The binder covers a surface of a SWIM-type domain-containing protein where a helix near the start of the chain, a strand with its adjoining loop, and a hydrophobic stretch further along come together. The binder, a 93-residue miniprotein, meets it with its second and third helices, an acidic loop and a short tail.

Target sequence: MILNIKLNEIQELATNGKAYAEGRQFFTDGYIREMIYDAAKKQYQARIYDPETGDAITTITVNKQGRPIHASCSCDDFKQFVGCCSHLVASMLLAESTEINPGKKKI

Starting binder sequence: LAELEELAKELKQLIKQVEEDDDDDDDDNGTTKWIKYVKAMKRNYRRFKRYAKKNRKKYNKFSKKDKKRFKRLVKRFEKLFKRMAKLLFGPSQ

All structures and binding effects here are computed predictions, so experiments might show something different. Each variant is built on the running best, initially the starting design, and its changes are kept only if it does better.

## Variant 1: Tyr45 and Ser92

The binder's tyrosine 45 changes to proline and serine 92 to tyrosine. The original residues touch target Val82 and His70, respectively. The modelled interface deteriorates sharply, and no reliable binding arrangement emerges. Proline may disrupt the second helix, though the bulkier tail could also contribute.

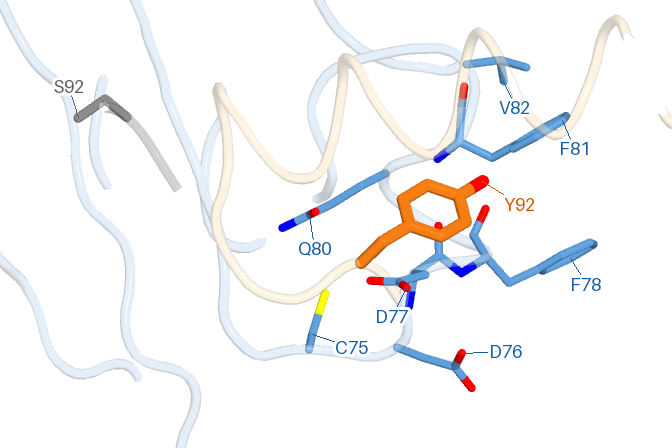
Serine 92 to tyrosine, overlaid on the earlier pose near target Phe78 and Phe81, with the old side chain gray, the new orange and target residues blue. The close-ups each come from a single predicted structure, whose polar contacts are dashed; only those that persist from model to model count as bonds in the text.

## Variant 2: Asp25, Lys42, Lys82 and Phe89

This variant changes aspartate 25 to asparagine, lysine 42 to glutamate, lysine 82 to tyrosine and phenylalanine 89 to methionine. Asp25 touches target Asn63, Lys42 hydrogen-bonds to the backbone of target Glu12 and Ala14, Lys82 meets target Phe81, and Phe89 rests against target Gly83, Cys84 and Leu88.

Predicted affinity is lower. The binder shifts, Glu42 lacks the backbone bonds, Tyr82 finds no lasting partner, and Met89 misses target Leu88. Glutamate's inability to donate hydrogen bonds to carbonyls is one plausible cause.

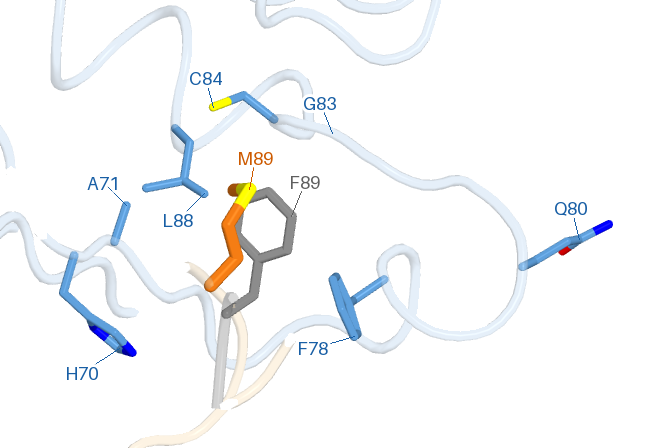
Phenylalanine 89 to methionine, beside target Gly83, Cys84 and Leu88.

## Variant 3: Ile35 and Phe81

Isoleucine 35, which touches target Leu13 and Pro68, changes to methionine. The binder's phenylalanine 81, which grazes target Phe81 and Val82, changes to arginine. The pair is predicted to stabilize the complex, and this becomes the running best.

Met35 additionally reaches target Glu9 and Arg67, while Arg81 hydrogen-bonds to the backbone of target Phe78, Lys79 and Phe81. Binder Ala85 and Phe89 also gain contact with target Phe78. Methionine's reach and arginine's fit to carbonyls at a helix end may both help.

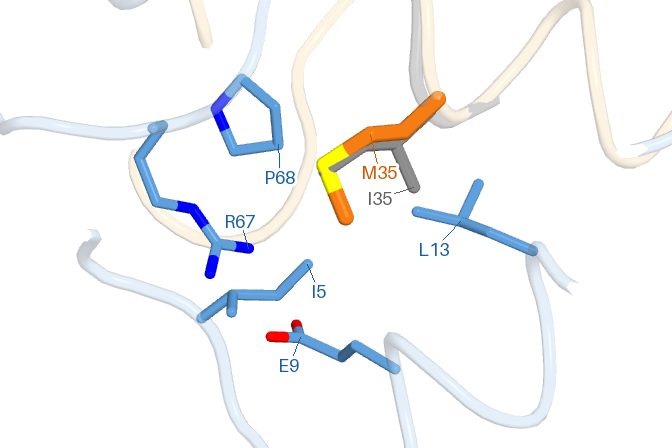
Isoleucine 35 to methionine, among target Glu9, Leu13, Arg67 and Pro68.

## Variant 4: Met35 and Phe89

Methionine 35 changes to glutamine beside target Leu13 and Pro68, and phenylalanine 89 to asparagine at the patch formed by target Phe78, Gly83, Cys84 and Leu88. The modelled interface deteriorates. Gln35 hydrogen-bonds to target Arg67, but Asn89 retains only target Phe78. The new bond probably cannot repay the lost nonpolar packing.

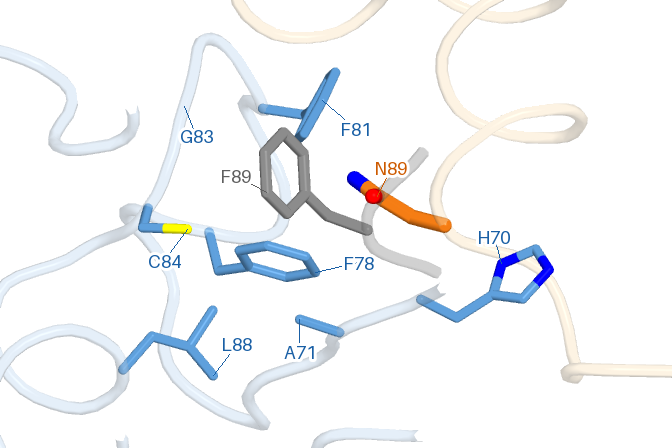
Phenylalanine 89 to asparagine, near target Phe78, Cys84 and Leu88.

## Variant 5: Asp27, Trp34, Lys39 and Leu88

The changes are aspartate 27 to asparagine, tryptophan 34 to valine, lysine 39 to asparagine and leucine 88 to glutamine. Asp27 hydrogen-bonds to target Asn63, and Trp34 spans target Leu13, Pro68 through Ala71, and Met92. Lys39 forms a salt bridge with target Glu12, while binder Leu88 brushes target His70 and Ala71.

Predicted affinity is far lower, with no dependable placement of the binder. Losing the broad tryptophan ring is a likely contributor.

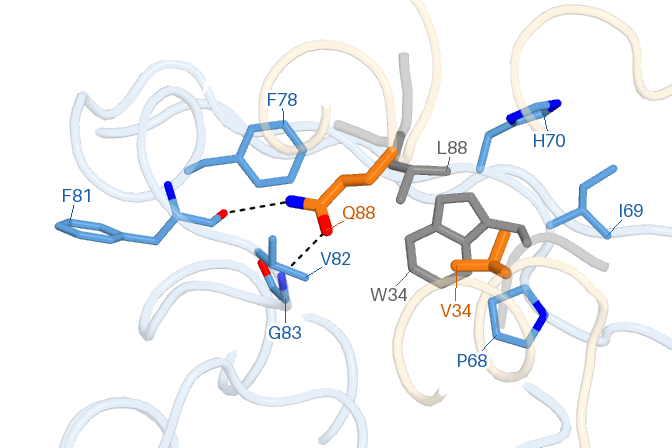
Tryptophan 34 to valine and leucine 88 to glutamine, with target Pro68, His70 and Phe78.

## Variant 6: Asp26 and Asp28

Aspartate 26 changes to leucine and aspartate 28 to alanine. Neither aspartate touches the target consistently. Predicted affinity is essentially unchanged, so neither change is kept. Leu26 meets target Gln65, Ala28 stays free, and Arg81 loses its bond to target Phe78. These differences may be minor or may cancel.

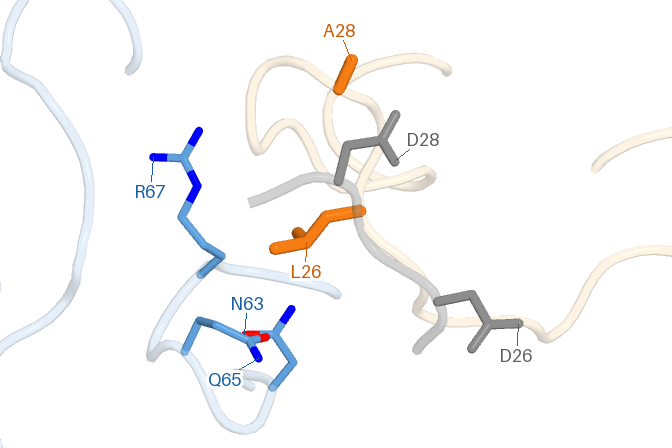
Aspartate 26 to leucine and aspartate 28 to alanine near target Asn63, Gln65 and Arg67, with the old binder overlaid on the new pose.

## Variant 7: Asp26 and Ser92

The unengaged aspartate 26 again changes to leucine, and serine 92, against target His70, to asparagine. The modelled interface holds about level. Leu26 touches target Gln65 and Asn92 keeps serine's partner, apparently adding little.

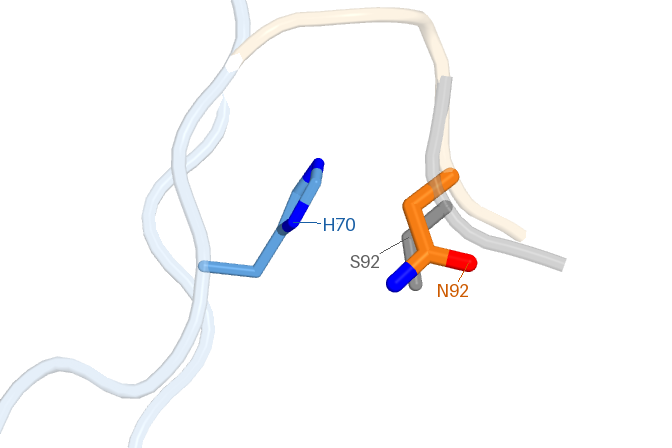
Serine 92 to asparagine, beside target His70.

## Variant 8: Leu88 and Phe89

The binder's leucine 88, lightly touching target His70 and Ala71, changes to threonine, and phenylalanine 89, on the target's Phe78 patch, to isoleucine. Together they are predicted to destabilize the complex greatly. Thr88 remains marginal, while Ile89 loses target Phe78 and Leu88. Isoleucine probably covers less than the ring does, and adjacent beta-branched residues may strain the helix.

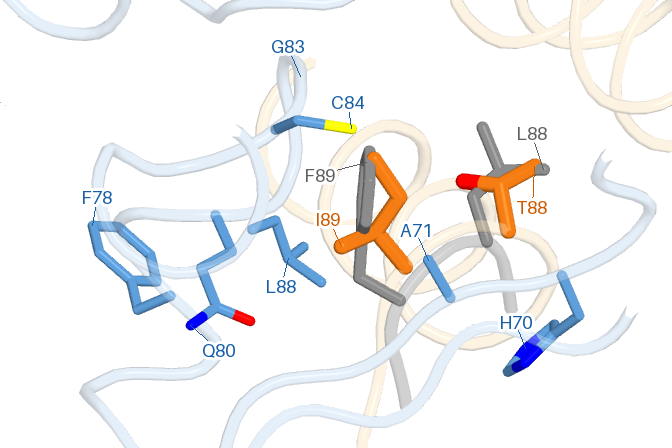
Phenylalanine 89 to isoleucine and leucine 88 to threonine, near target His70, Phe78 and Cys84.

## Variant 9: Met35 and Lys82

Methionine 35, contacting target Glu9, Leu13, Arg67 and Pro68, changes to phenylalanine. Lysine 82, just reaching target Lys79, changes to aspartate. The result is lower predicted affinity. Phe35 gains target Ile5 but gives up Arg67 and Pro68, and Asp82 stays peripheral. A rigid ring may fit this site less well than a flexible chain.

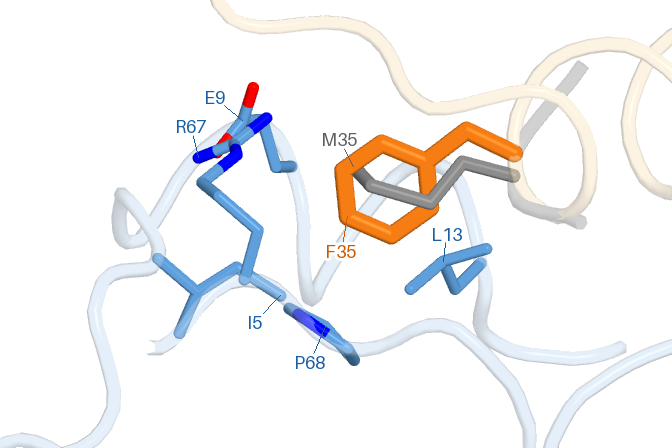
Methionine 35 to phenylalanine, among target Ile5, Leu13 and Pro68.

## Variant 10: Trp34, Lys39, Ala85 and Phe89

Tryptophan 34, lysine 39 and alanine 85 each change to glutamate, and phenylalanine 89 to asparagine. Trp34 lies along the target strand, Lys39 pairs with target Glu12, and the other two touch target Phe78. The modelled interface deteriorates severely, leaving the binder's position uncertain. Polar groups replace nonpolar packing, probably at a high cost, and Glu39 may repel target Glu12.

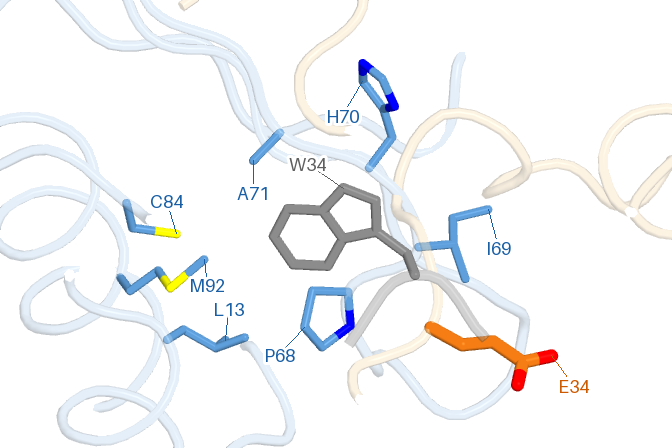
Tryptophan 34 to glutamate, overlaid on the earlier pose near target Leu13, Pro68 and Met92.

## Variant 11: Lys42 and Leu88

Lysine 42, bonded to the backbone of target Glu12 and Ala14, changes to tyrosine, as does binder leucine 88 beside target His70. Predicted affinity is much lower. No trustworthy arrangement remains to inspect, but lost lysine bonds or crowding by either ring could be responsible.

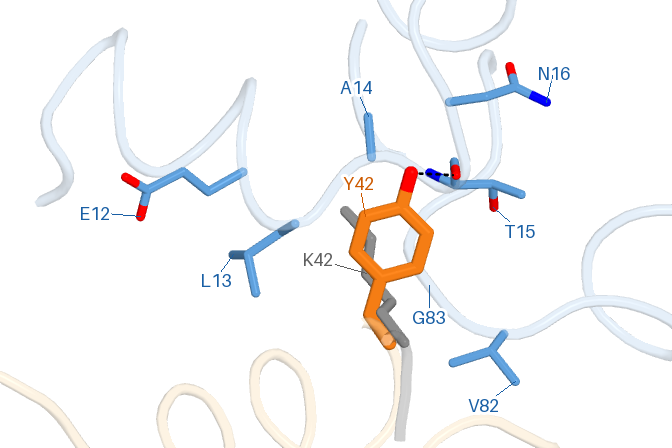
Lysine 42 to tyrosine, near target Glu12, Ala14 and Val82.

## Variant 12: Asp23, Lys61, Val74 and Glu78

This variant changes aspartate 23 to glycine, lysine 61 to serine, valine 74 to aspartate and glutamate 78 to glutamine. Glu78 skims target Lys79, and the rest have no regular partner. Predicted affinity stays about the same. None of the new residues engages the target steadily, which probably explains the tolerance.

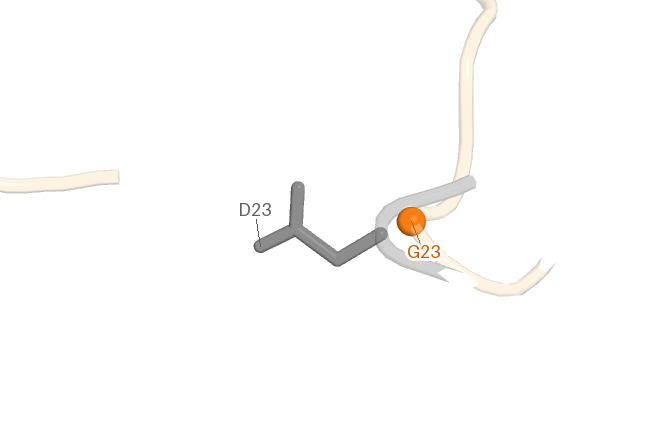
Aspartate 23 to glycine, with no target residue close enough to draw.

## Variant 13: Asp25 and Met35

Aspartate 25, against target Asn63 and Ile69, changes to isoleucine, and methionine 35, between target Leu13 and Pro68, to asparagine. These changes are predicted to destabilize the complex. Ile25 disengages, and Asn35 only grazes target Glu9 and Leu13. Asparagine seems too short and polar here, although either loss could matter.

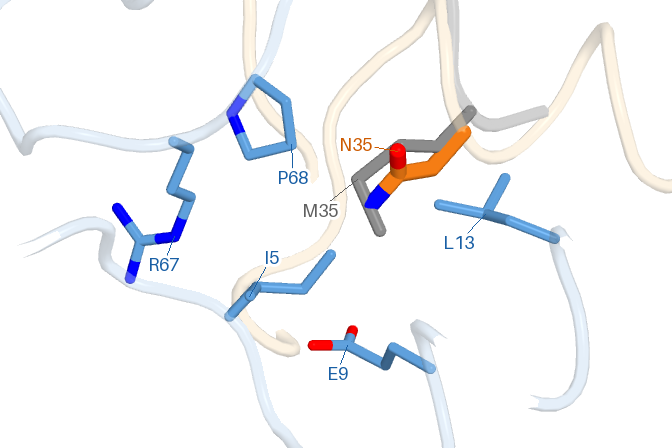
Methionine 35 to asparagine, facing target Glu9, Leu13 and Pro68.

## Variant 14: Lys42 and Leu88 again

Lysine 42, the hydrogen-bond donor to target Glu12 and Ala14, changes to tyrosine, and binder leucine 88, near target His70, to isoleucine. The modelled interface deteriorates greatly.

Tyr42 bonds instead to the backbone of target Leu13 and Cys84, and Ile88's backbone bonds to target His70. However, Trp34 loses target Met92, Tyr45 loses target Val82, and Arg81 loses its bond to target Phe78. The new contacts may come at the expense of the surrounding fit.

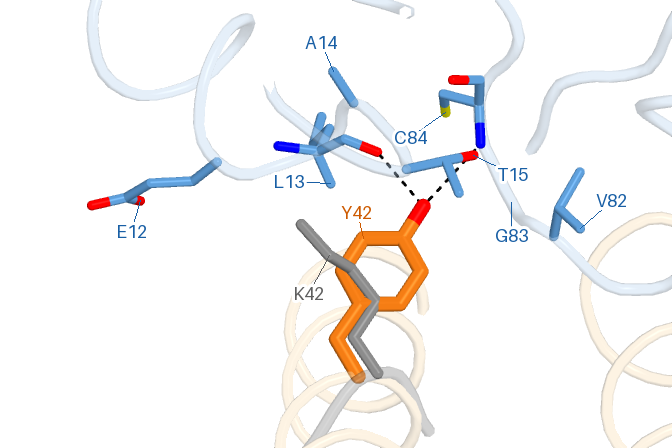
Lysine 42 to tyrosine, beside target Leu13, Thr15 and Cys84.

## Variant 15: Asp24, Asp26, Thr31 and Ser92

The changes are aspartate 24 to glutamate, aspartate 26 to leucine, threonine 31 to tyrosine and serine 92 to asparagine. The aspartates lack steady partners, Thr31 brushes target Arg67, and Ser92 touches target His70. Predicted affinity is higher, and all four changes enter the running best.

Glu24 reaches target Asn63 and Ile69, and Leu26 meets target Arg67. Tyr31 lies against target Glu9 and hydrogen-bonds to target Glu12. Target His70 keeps its contact with position 92 and gains bonds to the backbone of binder Leu87 and Leu88. Since Leu26 and Asn92 make little difference in variant 7, the gain probably involves the longer reach of Glu24, Tyr31 or both.

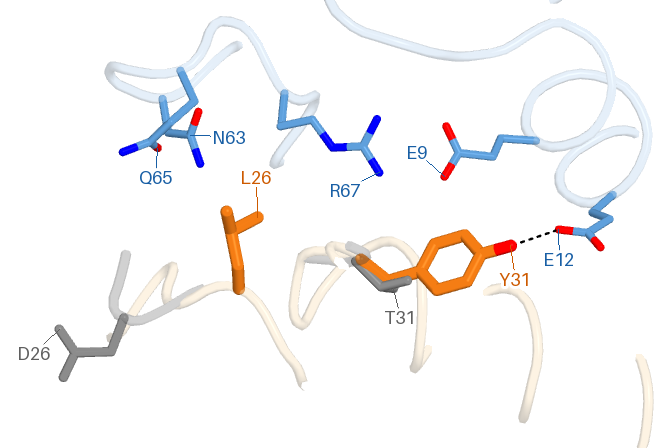
Threonine 31 to tyrosine and aspartate 26 to leucine, with target Glu9, Glu12 and Arg67.

## Variant 16: Thr32 and Leu88

Threonine 32 changes to isoleucine and leucine 88 to asparagine. Thr32 touches target Arg67 and Ile69 and hydrogen-bonds to the backbone of target Pro68, while binder Leu88's backbone bonds to target His70. A large destabilization of the complex is predicted, with no well-defined placement. Isoleucine lacks threonine's hydroxyl and asparagine favors helices less than leucine, so either could contribute.

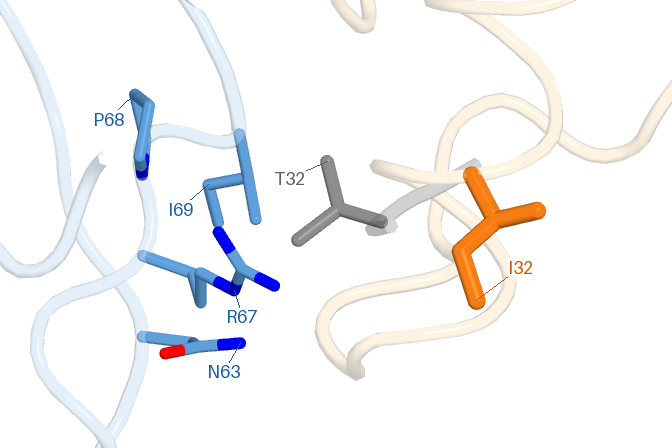
Threonine 32 to isoleucine, near target Arg67, Pro68 and Ile69.

## Variant 17: Glu24 and Met35

Glutamate 24, against target Asn63 and Ile69, changes to proline. Methionine 35, now touching target Ile5 as well as its earlier partners, changes to leucine. Predicted affinity is far lower, and no reliable contacts are available to explain why. Proline may restrict the loop, or leucine may lack methionine's reach.

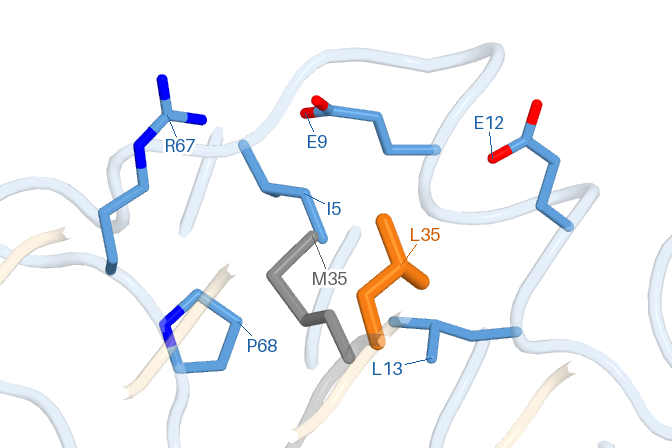
Methionine 35 to leucine, among target Ile5, Leu13 and Pro68.

## Variant 18: Glu24, Ala85, Leu88 and Phe89

Glutamate 24, leucine 88 and phenylalanine 89 each change to valine, and alanine 85 to isoleucine. Glu24 touches target Asn63 and Ile69, binder Leu88 bonds to target His70, and Ala85 and Phe89 share target Phe78.

The modelled interface deteriorates steeply. Val24 disengages, and Ile85 and Val89 trade target Phe78 for target Phe81. The clustered beta-branched residues may distort the helix end while leaving the ring's patch uncovered.

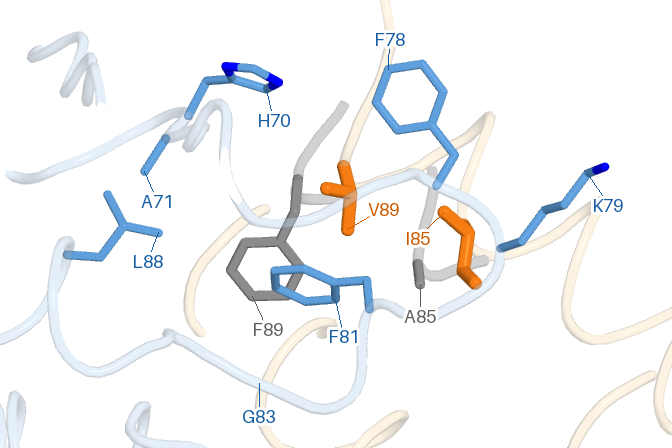
Phenylalanine 89 to valine and alanine 85 to isoleucine, near target His70, Phe78 and Phe81.

## The resulting design

Variant 15 is the best overall, with predicted affinity far higher than at the start. It carries Met35 and Arg81 from variant 3, plus Glu24, Leu26, Tyr31 and Asn92.

Final binder sequence: LAELEELAKELKQLIKQVEEDDDEDLDDNGYTKWMKYVKAMKRNYRRFKRYAKKNRKKYNKFSKKDKKRFKRLVKRFEKLRKRMAKLLFGPNQ

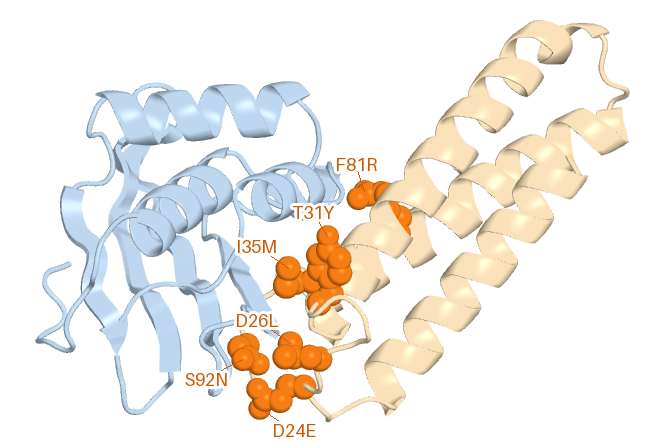
The whole final complex, with the target pale blue, the binder pale orange and side chains that differ from the start as orange spheres.

## What this target wants

The predictions favor nonpolar anchors on the binder: broad Trp34 against the target strand, long, flexible Met35 between target Leu13 and Pro68, and aromatic Phe89, beside small Ala85, on the target's Phe78 patch. Binder Val38 adds packing against target Leu13, as do Met41 and Tyr45 against target Val82.

Around these anchors, they favor side chains that donate hydrogen bonds to the target backbone, namely Thr32, Lys42 and Arg81. Lys39 and Tyr31 complement target Glu12, and Glu24 extends the loop's reach. Most changes come in groups, so these individual roles are inferences.

The predictions argue against shrinking the anchors or making them polar, replacing Met35 with a ring or branched chain, substituting Lys42, and placing proline at contact positions. Binder Leu88 is also best retained: every variant that alters it fares far worse in the models, though always alongside other changes. Positions with little target contact, such as 23, 28, 61, 74 and 78, appear more tolerant.